How does a small protein grip a surface that mixes exposed backbone, greasy side chains and charged groups? Polar atoms that give up their water need new partners, while nonpolar patches need a cover of matching shape. That is the problem a diguanylate cyclase from Gammaproteobacteria poses for a 72-residue minibinder. All structures and binding verdicts here come from computation, not experiment.

Target sequence: MPFYFRKECPLNSGYLILVQSGSSVMFIAIDMDKLKQINDTLGHQEGDLAITLLAQAIKQSIRKSDYAIRLGGDEFCIILVDSTPQIAAQLPERIEKRLQHIAPQKEIGFSSGIYAMKENDTLHDAYKASDERLYVNKQNKNSRS

Starting binder: MLIEIKLSRAYDLFLTFFGLFLSGADGARIAAAYELDMRNVPSTPEERREMRRVYREFSREHYPELYREVFQ

In silico complex, binder last:
């Protein structure tokens, strides 16, 4: 049978190298709080500014070797290379402090979900897991008063 | 690196490139992965535009020789 198509599945080799060194790849999903309310109340230009400021704070809070991906309007995926759960757990507070520095007169809130990539995870598995933790954290905020 | 990706198809490509990069792949492997995806998975014109932008920006960041060869 001739081979016409080959799915790229090299993701585990990079993951294996990091795990063997005693480090992990950390995924952090981030979602801006109340963006619809900002847009409806203050206009879309103000909502766009808030997203831009959050992106700037994220970029200033990670190392050059790390990645931030903006996934449409108000969602971000942060990937920390050669990191730990303890370092990842501190990242939301660092972003908050950076936001306070660059935009002290604005209140920009976000929610986060953190996942440590495991030996047999694909990168898609790790992303999905961080997104699921973000969703749970947002539901816990909204379901109790 | 900060990059905006709006379409899930382009995000899947980014993660493929990222995995290859972490495994030590060279630019030839990146180019091959792009060509394989384009050949084997149908895409809309909008998806193709964003996927090519992801290819350009990833190459600019991590594979300067590939970037010069493909994008100048």
């Amino acid at each position: 049978m001739p081979f016409y198509f080959r799915k790229e599945c090299p993701l585990n080799s990079g993951y294996l190298i990091l795990v063997q060194s005693g480090s992990s790849v950390m995924f952090i999903a981030i979602d801006m709080d109340k963006l619809k309310q900002i847009n409806d109340t203050l206009g879309h230009q103000e909502g766009d500014l808030a997203i831009t400021l959050l992106a700037q704070a994220i970029k200033q809070s990670i190392r050059k070797s790390d990645y931030a991906i903006r996934l449409g309007g108000d969602e971000f995926c942060i990937i920390l290379v050669d990191s730990t759960p303890q370092i990842a757990a501190q990242l939301p507070e660092r972003i908050e402090k950076r936001l306070q520095h660059i935009a002290p007169q604005k209140e920009i809130g976000f929610s986060s979900g953190i996942y440590a990539m495991k030996e047999n995870d694909t990168l898609h598995d790790a992303y999905k897991a961080s997104d699921e933790r973000l969703y749970v954290n947002k539901q816990n905020k909204n379901s109790r008063s | 690196m900060l990059i905006e990706i709006k379409l899930s198809r382009a995000y899947d490509l980014f993660l493929t490139f990222f995995g290859l990069f972490l495994s030590g792949a060279d630019g030839a492997r990146i180019a091959a992965a792009y060509e394989l995806d384009m050949r084997n998975v149908p895409s809309t014109p909008e998806e193709r535009r964003e996927m090519r932008r992801v290819y350009r920006e990833f190459s600019r960041e991590h594979y300067p020789e590939l970037y010069r060869e493909v994008f100048q």

Initially, binder residues M1 to I5 form a strand hydrogen-bonded to the backbone of target D66, A68, R70 and G72. The binder's first helix lays Y11, F14, L15 and F18 across a patch including target I69, I79 and L123. Each round mutates the best design so far, the incumbent.

## Round 1

Q: How does R29->L/L36->F compare with the incumbent in affinity?

A: It is predicted to match it closely. Although the pose shifts, neither position in the binder's second helix holds a lasting target contact before or after, so the new hydrophobic groups probably have little to grip. The starting design stays.

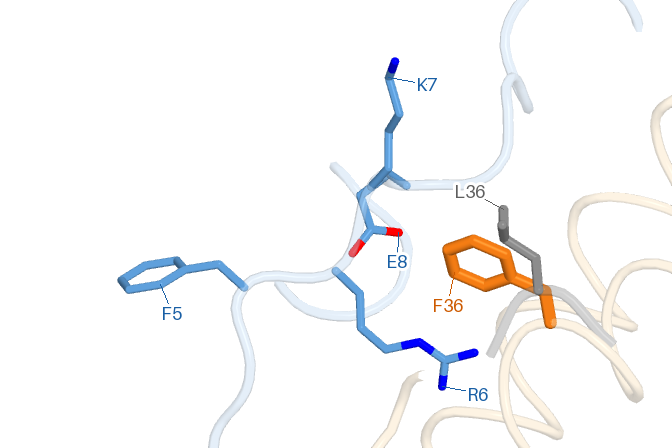
Binder L36->F near target F5, R6, K7 and E8, with the old side chain gray, the new one orange and target residues blue. In every panel, a dashed line is a polar contact in that particular model; only those that persist from model to model count as bonds in the text.

## Round 2

Q: Is I3->R/N40->F an upgrade for binding?

A: No, it is a large predicted downgrade, with no reliable placement. Binder I3 pairs with the target backbone and rests against target I69, while N40, in the second helix, has no steady contact. A charge beside I69 is the likelier culprit, though neither mutation is tested alone.

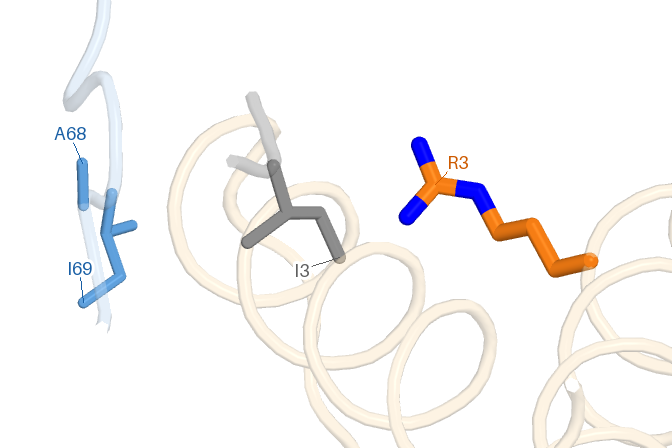
Binder I3->R, overlaid on the incumbent's pose, beside target A68 and I69.

## Round 3

Q: Can I3->F/K6->Q out-bind the incumbent?

A: No, it is predicted to fall far short, and its pose is uncertain. Phenylalanine keeps binder position 3 hydrophobic, but may fit beside target I69 less well than branched isoleucine. Binder loop residue K6 only grazes target G72, though its replacement could contribute.

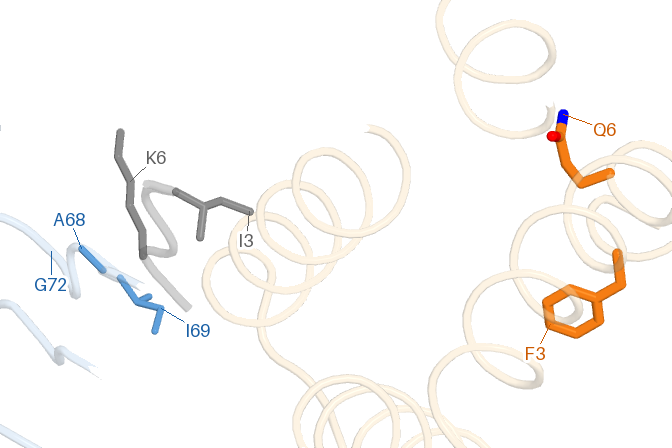
Binder I3->F/K6->Q, overlaid on the incumbent's pose, with target A68, I69 and G72.

## Round 4

Q: Is F21->K/D37->V a favourable change for binding?

A: Yes, strongly favourable in the prediction. In the binder's second helix, D37 has no steady partner, whereas V37 meets target F5. The pose shifts, and binder L36 reaches target L11. Position 21 in the first helix merely brushes target Y67 either way. Trading a carboxylate for a nonpolar group beside an aromatic ring plausibly helps, but the credit belongs to the pair. Both mutations carry forward.

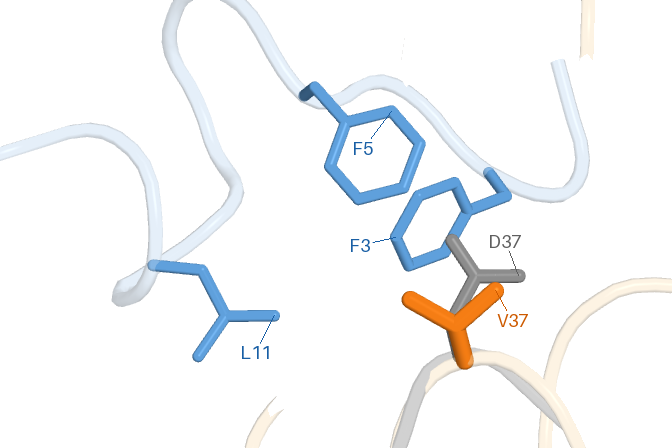
Binder D37->V near target F3, F5 and L11, with the old binder laid onto the new pose.

## Round 5

Q: Where does D12->V/H62->I stand against the incumbent?

A: Its predicted affinity falls short. Binder D12, in the first helix, now lacks a steady partner; valine there reaches target L11, while binder L36 loses that contact. In the third helix, I62 touches target Y67 as histidine does. The binder strand even gains contacts, so the contacts do not readily explain the decline.

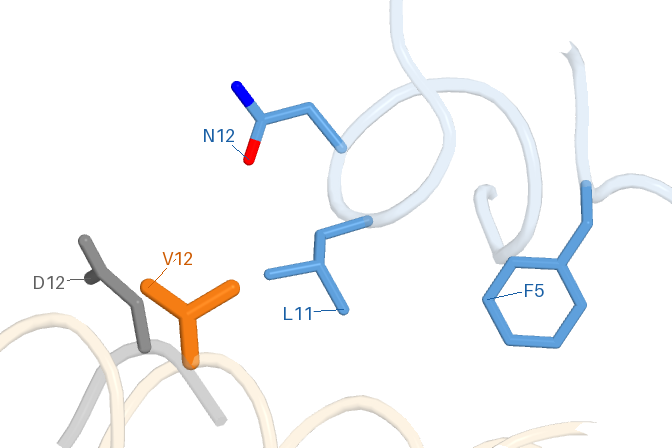
Binder D12->V with target F5, L11 and N12.

## Round 6

Q: Does F14->Q/F18->L upgrade binding?

A: No, it is a steep computed downgrade, without a dependable pose. Binder F14 covers target Y67 and I69, and binder F18 covers target Y67, I79, V81 and L123. Leucine preserves nonpolar character, so polar glutamine seems the harsher change, although this round cannot separate them.

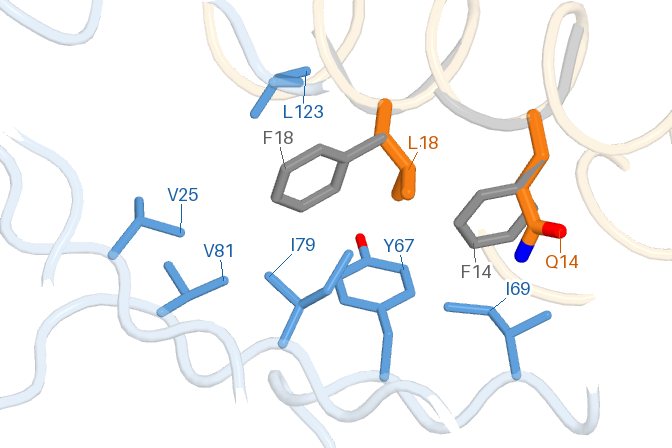
Binder F14->Q/F18->L, overlaid on the incumbent's pose, with target Y67, I69, I79, V81 and L123.

## Round 7

Q: Can I5->T/K21->Y bind more tightly than the incumbent?

A: No, it is predicted to trail badly and cannot be placed with confidence. Binder I5 lies against target I69 and bonds to the backbone of target R70, while binder K21 only skims target Y67. Threonine keeps isoleucine's branching, but is perhaps too small and polar here.

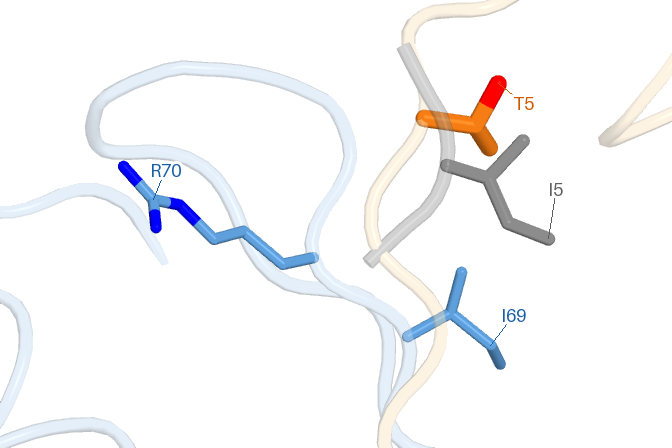
Binder I5->T beside target I69 and R70.

## Round 8

Q: Would E4->W/I5->Y be favourable for binding?

A: No, it is computed to be highly unfavourable, and no convincing pose emerges. In the incumbent, E4 leans on target R70 and I5 on target I69. Two bulky rings may prevent the strands from lining up.

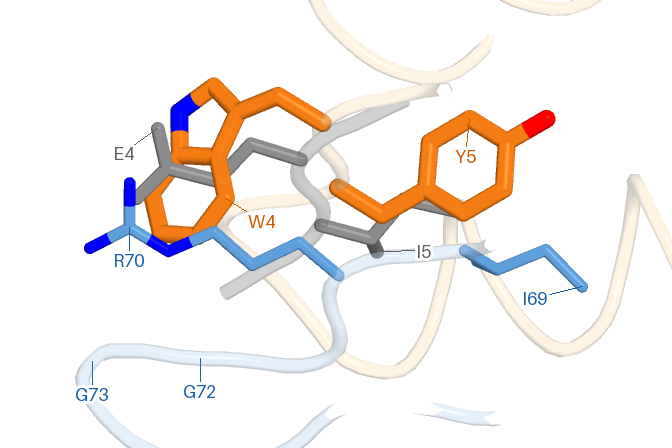
Binder E4->W/I5->Y with target I69, R70, G72 and G73.

## Round 9

Q: How does I5->W/F18->M measure up to the incumbent?

A: It falls far below in predicted affinity, with its placement unresolved. Tryptophan may crowd the spot where binder I5 meets target I69, while flexible methionine replaces a ring touching target Y67, I79, V81 and L123. Either could contribute.

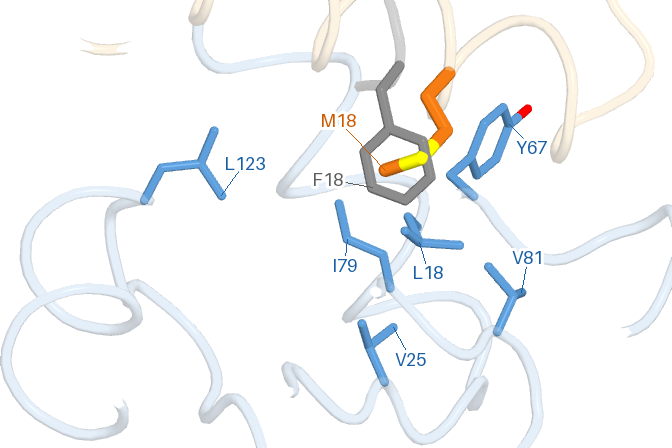
Binder F18->M among target L18, V25, Y67, I79, V81 and L123.

## Round 10

Q: Is F14->L/V41->S a step up for binding?

A: No, it is a large predicted step down. Binder L14 keeps the contact with target I69 but loses Y67, and binder F18 parts from target L123. Binder loop position 41 has no steady contact in either form. This suggests that position 14 needs the breadth of a ring.

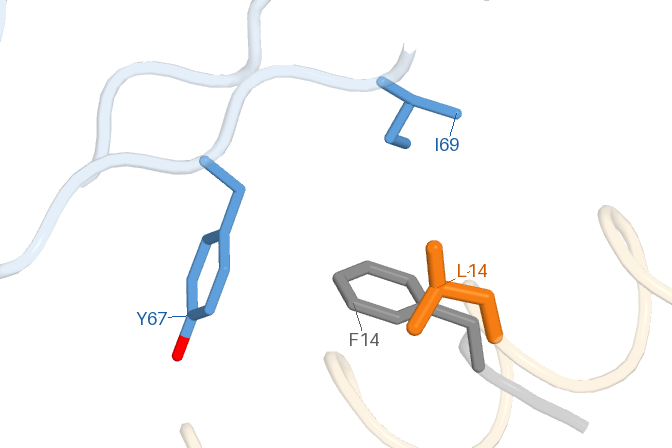
Binder F14->L beside target Y67 and I69.

## Round 11

Q: Can K6->E/L15->A beat the incumbent?

A: No, its modelled binding is far weaker and its pose unreliable. Binder L15 sits against target L123, which alanine is probably too short to reach. Binder K6 has no lasting contact, but an effect of reversing its charge cannot be excluded.

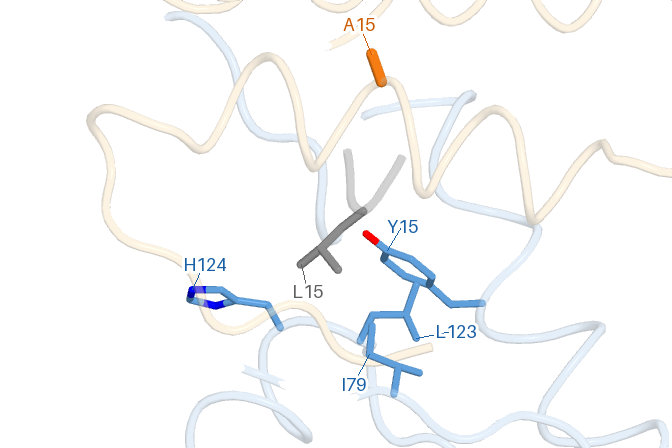
Binder L15->A, overlaid on the incumbent's pose, with target Y15, I79, L123 and H124.

## Round 12

Q: Could you say whether L2->Y/L13->V favours binding?

A: Yes, it does, by a wide predicted margin. On the binder strand, L2 touches target K59 and A68; tyrosine keeps both and adds A55 and R70. Its ring plausibly suits the alanine methyl groups and the long stems of lysine and arginine. In the first helix, position 13 goes from no steady contact to grazing target L11, which binder L36 releases. The mutations share the credit and both carry forward.

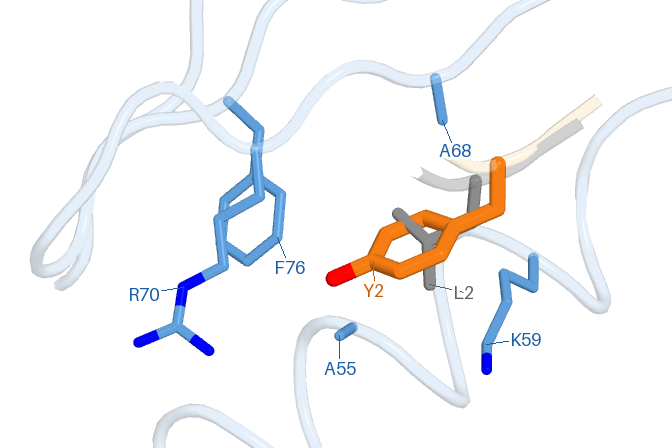
Binder L2->Y among target A55, K59, A68, R70 and F76.

## Round 13

Q: How does M1->Y/E4->W compare in affinity?

A: It is predicted to fall well short. The pose shifts, yet binder Y1 retains methionine's backbone bonds to target D66 and A68 and its contact with Y67. Binder W4 still touches target R70 but cannot form the salt bridge that E4 now makes. That loss, or the added bulk, may be responsible.

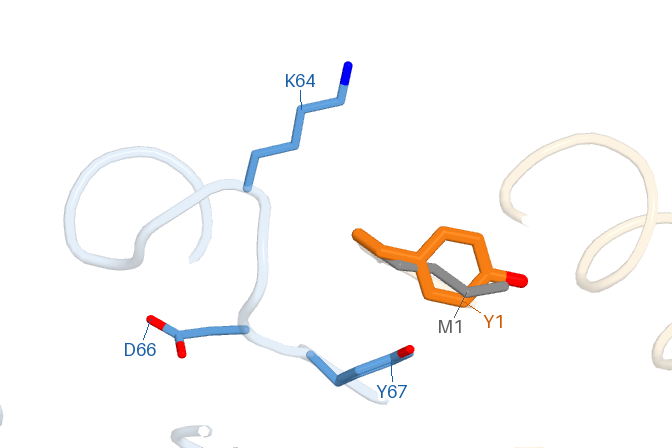
Binder M1->Y with target K64, D66 and Y67.

## Round 14

Q: Is I3->N/F18->I an upgrade over the incumbent?

A: No, it is a severe predicted downgrade, in a different pose. Binder N3 loses isoleucine's backbone bonds to target A68 and R70 and its contact with I69. Binder I18 keeps only target Y67, giving up V25, I79, V81 and L123. Asparagine is polar and a poor strand former, which may undo the pairing.

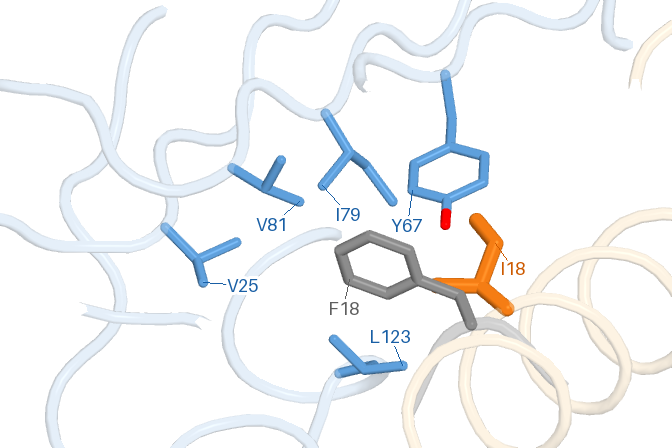
Binder F18->I with target V25, Y67, I79, V81 and L123.

## Round 15

Q: Can Y11->F/F18->L out-bind the incumbent?

A: Yes, it is predicted to. The pose shifts, and binder F11 keeps tyrosine's contacts with target I69, L71 and Y127 while adding C77. Binder L18 holds target Y67, I79 and L123 but releases V25 and V81, and binder L36 leaves target P10. Shedding the hydroxyl may suit the nonpolar surroundings of position 11, though neither mutation is isolated. Both carry forward, and leucine's acceptance here points toward F14->Q as the trouble in round 6.

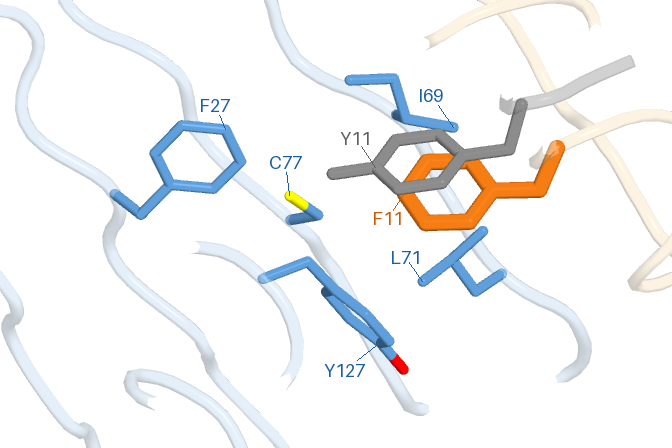
Binder Y11->F among target F27, I69, L71, C77 and Y127.

## Round 16

Q: Is E4->D/L36->Y favourable for binding?

A: It is predicted to be about neutral. Binder D4 touches target R70 without the salt bridge, and binder Y2 loses R70. Binder Y36 gives up leucine's contact with target Y4, while binder V41 gains target F3. The salt bridge thus looks dispensable, making bulk the likelier problem in round 13. The incumbent stays.

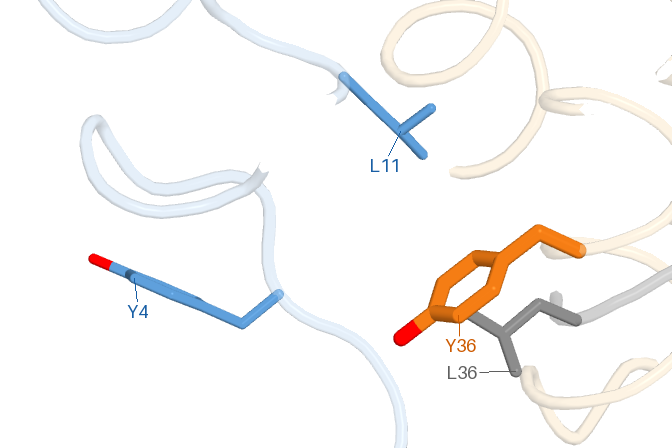
Binder L36->Y near target Y4 and L11.

## What this target wants

The best design comes from round 15 and is predicted to bind far better than the start, with a confidently modelled interface. It carries L2->Y/Y11->F/L13->V/F18->L/F21->K/D37->V.

Final binder: MYIEIKLSRAFDVFLTFLGLKLSGADGARIAAAYELVMRNVPSTPEERREMRRVYREFSREHYPELYREVFQ

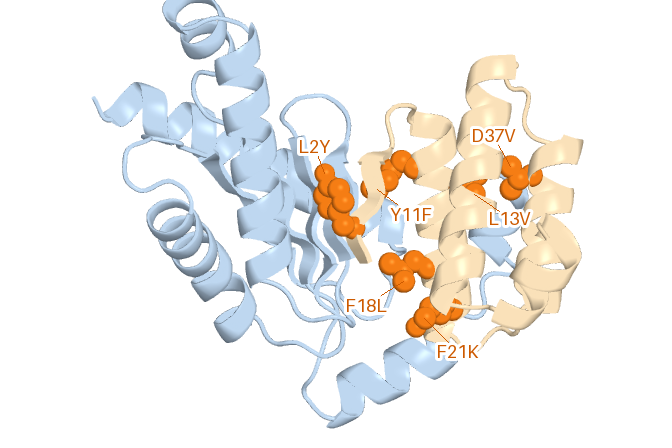
The final complex, with the target pale blue, the binder pale orange and side chains that differ from the start as orange spheres.

The predictions favour a binder strand whose positions 1, 3 and 5 pair with the target backbone, with isoleucine at 3 and 5 against target I69. Tyrosine suits binder position 2, and either acidic residue appears acceptable at 4, beside target R70.

On the binder's first helix, they favour a nonpolar face: phenylalanine at 11 and 14, leucine at 15, and leucine or phenylalanine at 18. Binder positions 29 and 36 seem more forgiving.

Because the mutations come in pairs, individual preferences remain inferences. Still, the predictions argue against polar or aromatic replacements at binder positions 3 and 5, large rings at 1 and 4 together, and smaller or more polar side chains at 14 or a shortened one at 15.